# Reshaping a minibinder against the NEURL1 NHR domain

The starting design is a 66-residue minibinder that lays its third strand alongside a strand of its target, the NHR domain of the mouse E3 ubiquitin-protein ligase NEURL1. All structures and binding effects here are computed, not measured.

Target: GDLRFHALRAGAHVRILDEQTVARLEHGRDERALVFTSRPVRVAETIFIKVTRSGGGRAGALSFGVTTCDPGTLRPADLPFSPEALVDRKEFWAVCRVPGPLHSGDILGLVVNADGELHLSHNGAAAGMQLCVDASQPLWMLFSLHGAITQVRILG

Starting design: MLELLPDKFLIIPINLEKGEVTEEELRAVAAEHGLEVRVTEKGNYVLVDAEDPDIPVILQKIPIKQ

Predicted starting complex, target first:
Amino acid sequence: GDLRFHALRAGAHVRILDEQTVARLEHGRDERALVFTSRPVRVAETIFIKVTRSGGGRAGALSFGVTTCDPGTLRPADLPFSPEALVDRKEFWAVCRVPGPLHSGDILGLVVNADGELHLSHNGAAAGMQLCVDASQPLWMLFSLHGAITQVRILG
Amino acid sequence: MLELLPDKFLIIPINLEKGEVTEEELRAVAAEHGLEVRVTEKGNYVLVDAEDPDIPVILQKIPIKQ
């Protein structure tokens, strides 16, 4: 596939690597390790994300979501330090945390369907609808890495 | 109406387009899941992890019935 991470990144220690297929959080705790897909996702397109580094025995968190904000229009300074302020922007933003524990090697499937539902699968098992989204406009997916989850890869 | 899911799904998908919730209902659901209700600078409601508030749990405008 042609989907990659966008070069825009929020967070002082977030890197985009390996021909933009990998997002890595390199240091400590970073309040915002936010990355975006390189283009809008297509309705019914399943995006596969692999957790490729988990930093030890402490559980980490990965968040995912969508926005109508084209990341090509943003600079890192345009993104707030507090992630909750994203909902105060004029564009549509919706983000949620992957439920349950994540481990290195886990694969997540994400799809926005024609009804505006963002669905998650975890290692092939359906986890159901996670967010209601406005699928009538182009949607970029986004990901936020927290804690022990330090690296993810877009597959295919 | 908010749905409660089995233990394996810690965050309940909230169908925010179909239902308005009261603040009390939102806070009750949040408390059941170890979440904190926060009000943004512009008055929008969101859910965050009370111990790691920089982890977005449900970061979407939540319409609140007055």

Binder Val57 and Leu59 form backbone hydrogen bonds with target Arg97 and Val95. Binder Arg38 and Asp49 make salt bridges to target Glu84 and Arg97, while binder Thr40, Lys42 and Asn44 hydrogen-bond to target Asp88. Each round makes replacements in the working design, the best binder so far.

## Phe9 to Leu, Gln60 to Trp

What happens when these loop residues become leucine and tryptophan? The predicted loss is large, and no reliable pose emerges. Phe9 had touched target Pro99, while Gln60 lay against target Ala94 and hydrogen-bonded to the Cys132 backbone. Tryptophan may be too bulky there, but either replacement could be responsible.

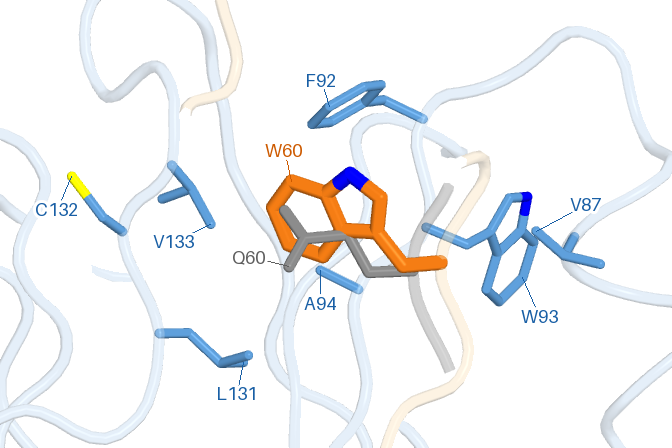
Gln60 to Trp near target Phe92, Ala94 and Cys132, with the old side chain gray, the new one orange and target residues blue. Only one of the repeated predictions is pictured each time, with dashes for its possible hydrogen bonds; a bond that most other predictions lack is treated as absent in the text.

## Phe9 to Lys, Lys18 to Glu

How do lysine at 9 and glutamate at 18 fare? They are predicted to stabilize the complex, and both are kept. Position 9 trades target Pro99 for Gln130, a plausible polar partner for lysine, while loop position 18 has no lasting contact before or after. Binder Ile11 now reaches target Met129 and Gln130, and binder Ile14 meets target Phe92.

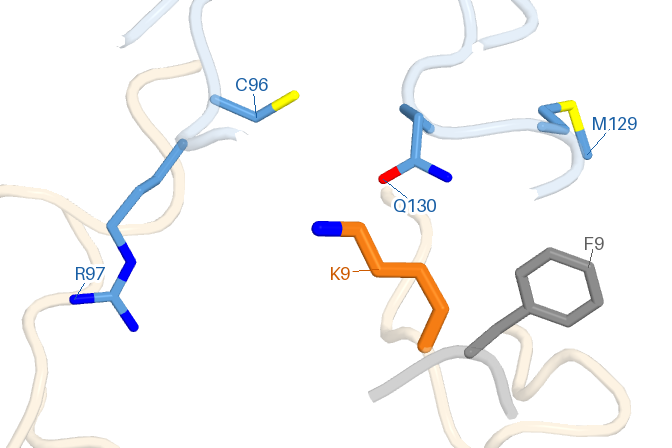
Phe9 to Lys near target Met129 and Gln130, with the old binder overlaid on the new pose.

## Val57 to Gly, Leu59 to Ile

What if the third strand takes glycine and isoleucine? The result is a predicted gain, and both enter the working design. Gly57 loses the backbone bond to target Arg97. Ile59 keeps the bond to target Val95 but gives up Pro83. Binder Pro56 picks up target His146, though these contacts do not readily explain the gain.

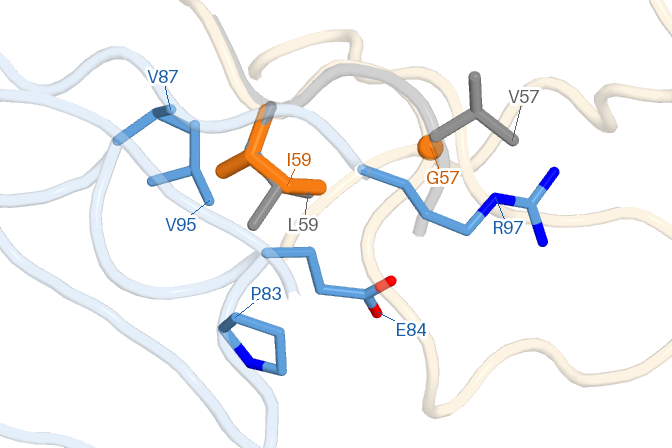
Val57 to Gly and Leu59 to Ile beside target Pro83, Val95 and Arg97.

## Gly57 to Thr, Ile59 to Val

And threonine and valine at the same positions? This pair is predicted to destabilize the complex and is dropped. Thr57 restores the backbone bond to target Arg97, and Val59 adds target Pro83 and Val87. However, Arg97 switches its salt bridge from binder Asp49 to Asp52, and binder Val46 leaves Val87. That rearrangement may outweigh the additions.

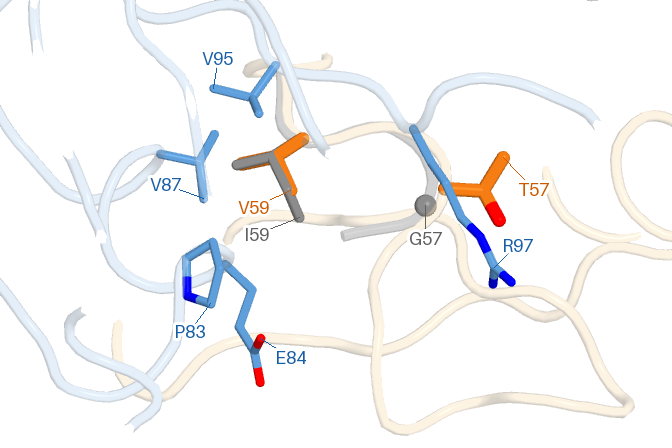
Gly57 to Thr and Ile59 to Val beside target Pro83, Val87 and Arg97.

## Ile11 to Asn, Val48 to Tyr

What comes of asparagine in the loop and tyrosine in the second strand? A large predicted loss follows. Asn11 keeps target Met129 but exchanges Gln130 for a hydrogen bond to the Cys132 backbone. Tyr48 hydrogen-bonds to target Glu84, which valine simply touched. The salt bridges from binder Arg38 and Asp49 disappear, suggesting that the new bonds are poor compensation.

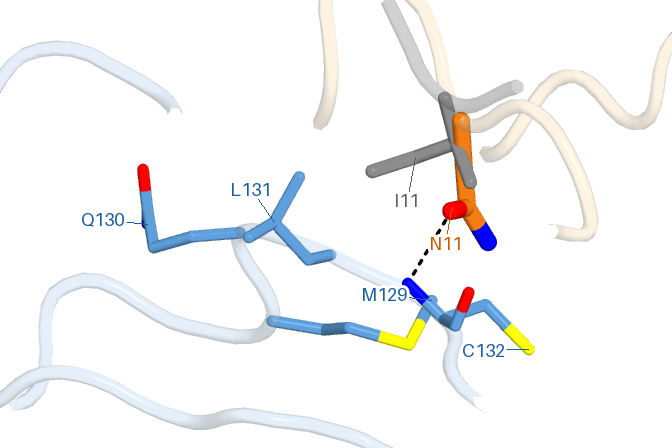
Ile11 to Asn near target Met129, Gln130 and Cys132.

## Lys61 to Val

How does valine do at loop position 61? It is predicted to destabilize the complex greatly, leaving the binder's placement uncertain. Lys61 had rested against target Val87 and hydrogen-bonded to its backbone. A short, branched side chain probably lacks the reach, and it has no hydrogen-bond donor.

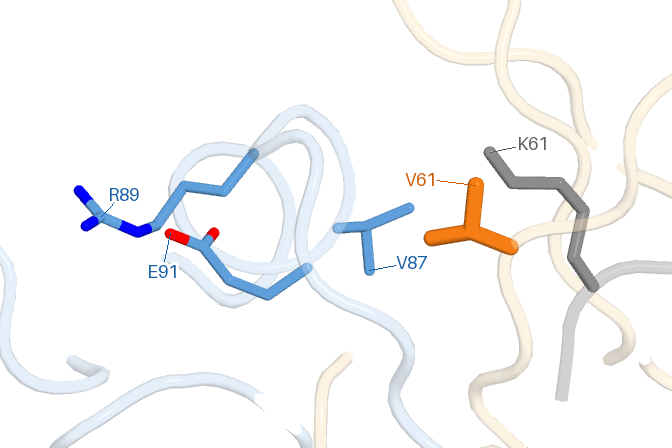
Lys61 to Val near target Val87, Arg89 and Glu91.

## Ile11 to Asp, Ile14 to Tyr

What if these loop isoleucines become aspartate and tyrosine? The pair brings a large predicted loss. Asp11 only grazes target Met129, which isoleucine lay against, while Tyr14 retains target Phe92, Cys132 and Val133 and adds Asp134. Binder Arg38 loses its salt bridge. A charge beside nonpolar methionine may be costly, but its effect is not isolated.

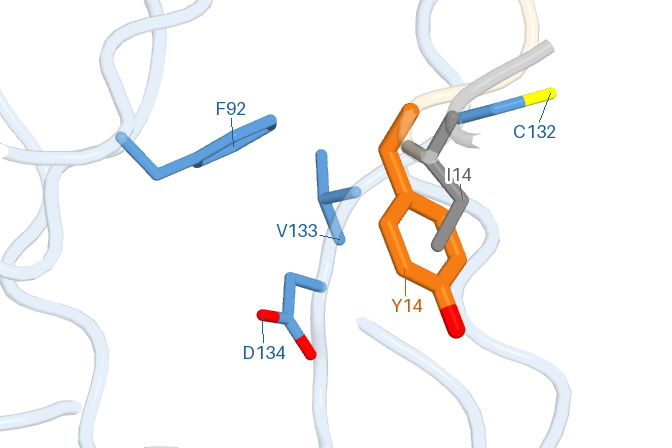
Ile14 to Tyr among target Phe92, Cys132, Val133 and Asp134.

## Asp49 to Trp, Pro56 to Gln

Where do tryptophan at strand position 49 and glutamine at loop position 56 lead? They are predicted to destabilize the complex severely, and no dependable pose remains. Tryptophan cannot reproduce the salt bridge to target Arg97. Glutamine lacks the rigid ring that sat against target Ser63, Pro83, Val95 and His146. Either could matter.

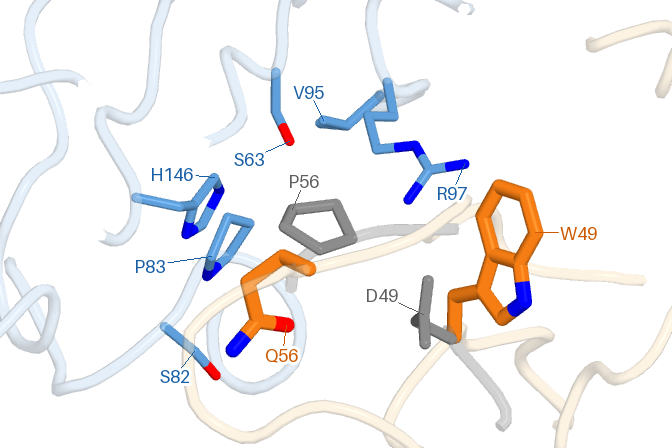
Asp49 to Trp and Pro56 to Gln near target Ser63, Arg97 and His146.

## Ile59 to Leu

What does returning strand position 59 to leucine do? It yields a predicted gain and is carried forward. Leu59 preserves the contacts with target Glu84 and Val95 and recovers Pro83. Leucine branches farther from the backbone than isoleucine, which may suit this surface better.

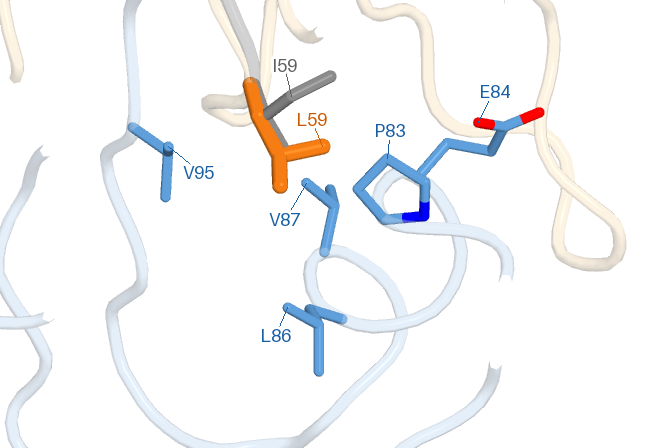
Ile59 to Leu beside target Pro83, Glu84 and Val95.

## Ile14 to Ala, Ile55 to Pro

How do the loops respond to alanine at 14 and proline at 55? The predicted loss is large. Ala14 no longer reaches target Phe92. Pro55 keeps target Ala61, Arg97 and His146 and adds a backbone bond to Arg97, but binder Thr40 and Lys42 lose some contact with target Asp88. Both reduced nonpolar contact and that shift may contribute.

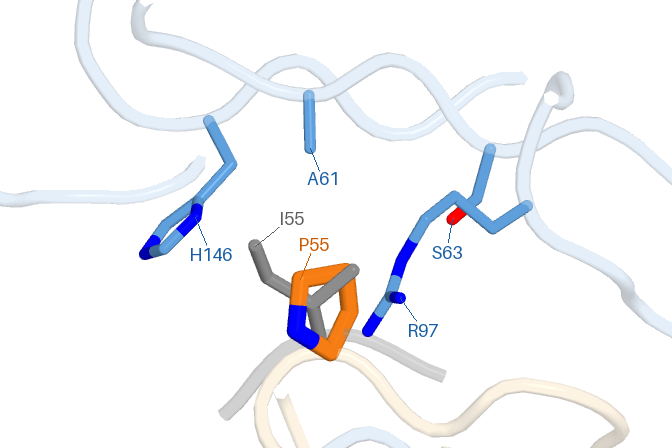
Ile55 to Pro near target Ala61, Arg97 and His146.

## Lys9 to Phe

What if position 9 alone reverts to phenylalanine? This is predicted to destabilize the complex sharply, with no trustworthy pose. Lys9 had hydrogen-bonded to target Gln130, which a phenyl ring cannot do in the same way. This supports lysine as a contributor to the earlier gain alongside Glu18.

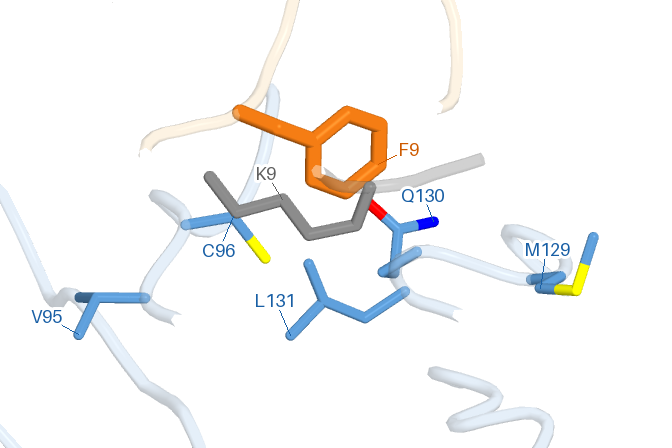
Lys9 to Phe near target Met129 and Gln130, with the old binder overlaid on the new pose.

## Thr40 to Asn

Can asparagine stand in for threonine in the first strand? The answer is a large predicted loss and an unresolved pose. Thr40 had touched target Glu84 and hydrogen-bonded to Asp88. Asparagine is also polar, so threonine's shape and preference for strands probably matter.

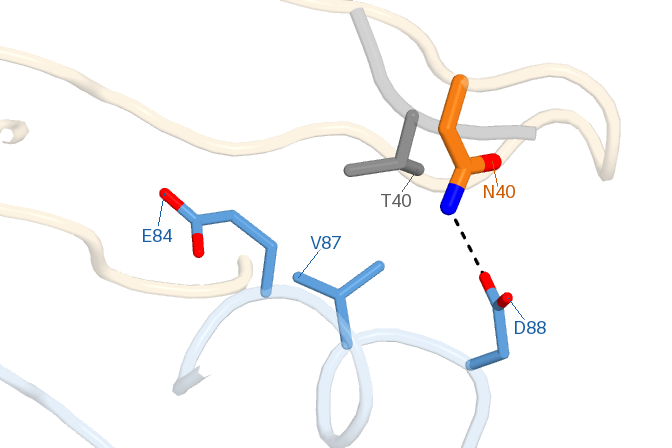
Thr40 to Asn beside target Glu84, Val87 and Asp88.

## Glu41 to Arg

What does reversing the charge at loop position 41 do? Arginine is predicted to destabilize the complex strongly, and the binder cannot be placed reliably. Glu41 only brushed target Asp88, so its contacts do not explain the result.

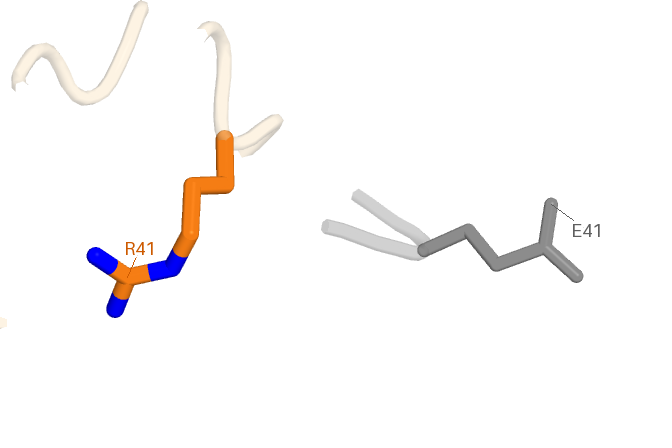
Glu41 to Arg, with the old binder overlaid on the new pose and no target residue near enough to draw.

## Lys61 to Asp

How does aspartate compare with lysine at 61? It gives a large predicted loss, without a credible pose. Lysine had leaned on target Val87. Since neutral valine also fares badly, losing lysine's length or positive charge is a likelier cause than acidity alone.

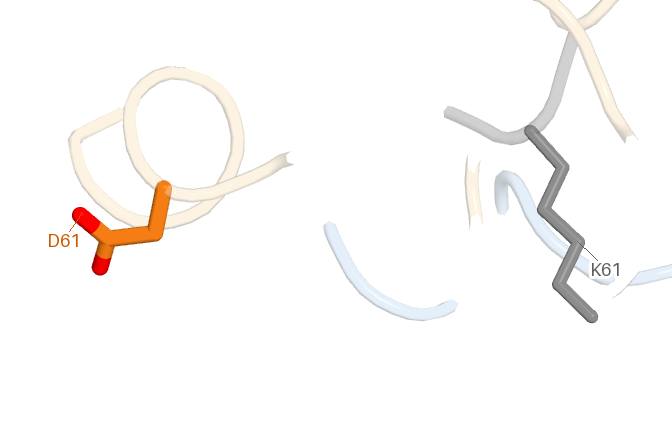
Lys61 to Asp, with the old binder overlaid on the new pose and no target residue within drawing range.

## What this target wants

The best design overall carries Phe9 to Lys, Lys18 to Glu and Val57 to Gly, a large predicted gain over the start, with a moderately confident interface.

Final design: MLELLPDKKLIIPINLEEGEVTEEELRAVAAEHGLEVRVTEKGNYVLVDAEDPDIPGILQKIPIKQ

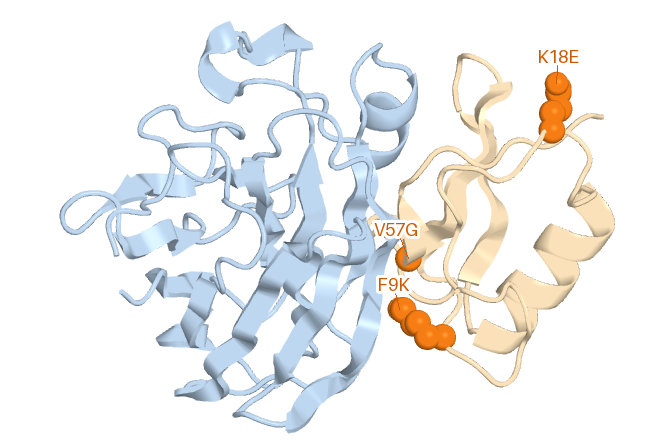
The final complex, with the target pale blue, the binder pale orange and side chains that differ from the start as orange spheres.

The predictions favor leucine at binder position 59, paired with target Val95, and glycine over valine at 57, the only difference between the second round's design and the final one. They also favor binder Lys9 by target Gln130, Thr40 by target Asp88, Lys61 by target Val87 and, for unclear reasons, Glu41.

Paired replacements suggest, less firmly, keeping the binder's nonpolar Ile11, Ile14, Ile55 and Pro56, its polar Gln60, and the salt bridges from Arg38 and Asp49. The predictions discourage short side chains at 61 and new hydrogen bonds that come at the expense of established contacts with target Glu84, Asp88 and Arg97.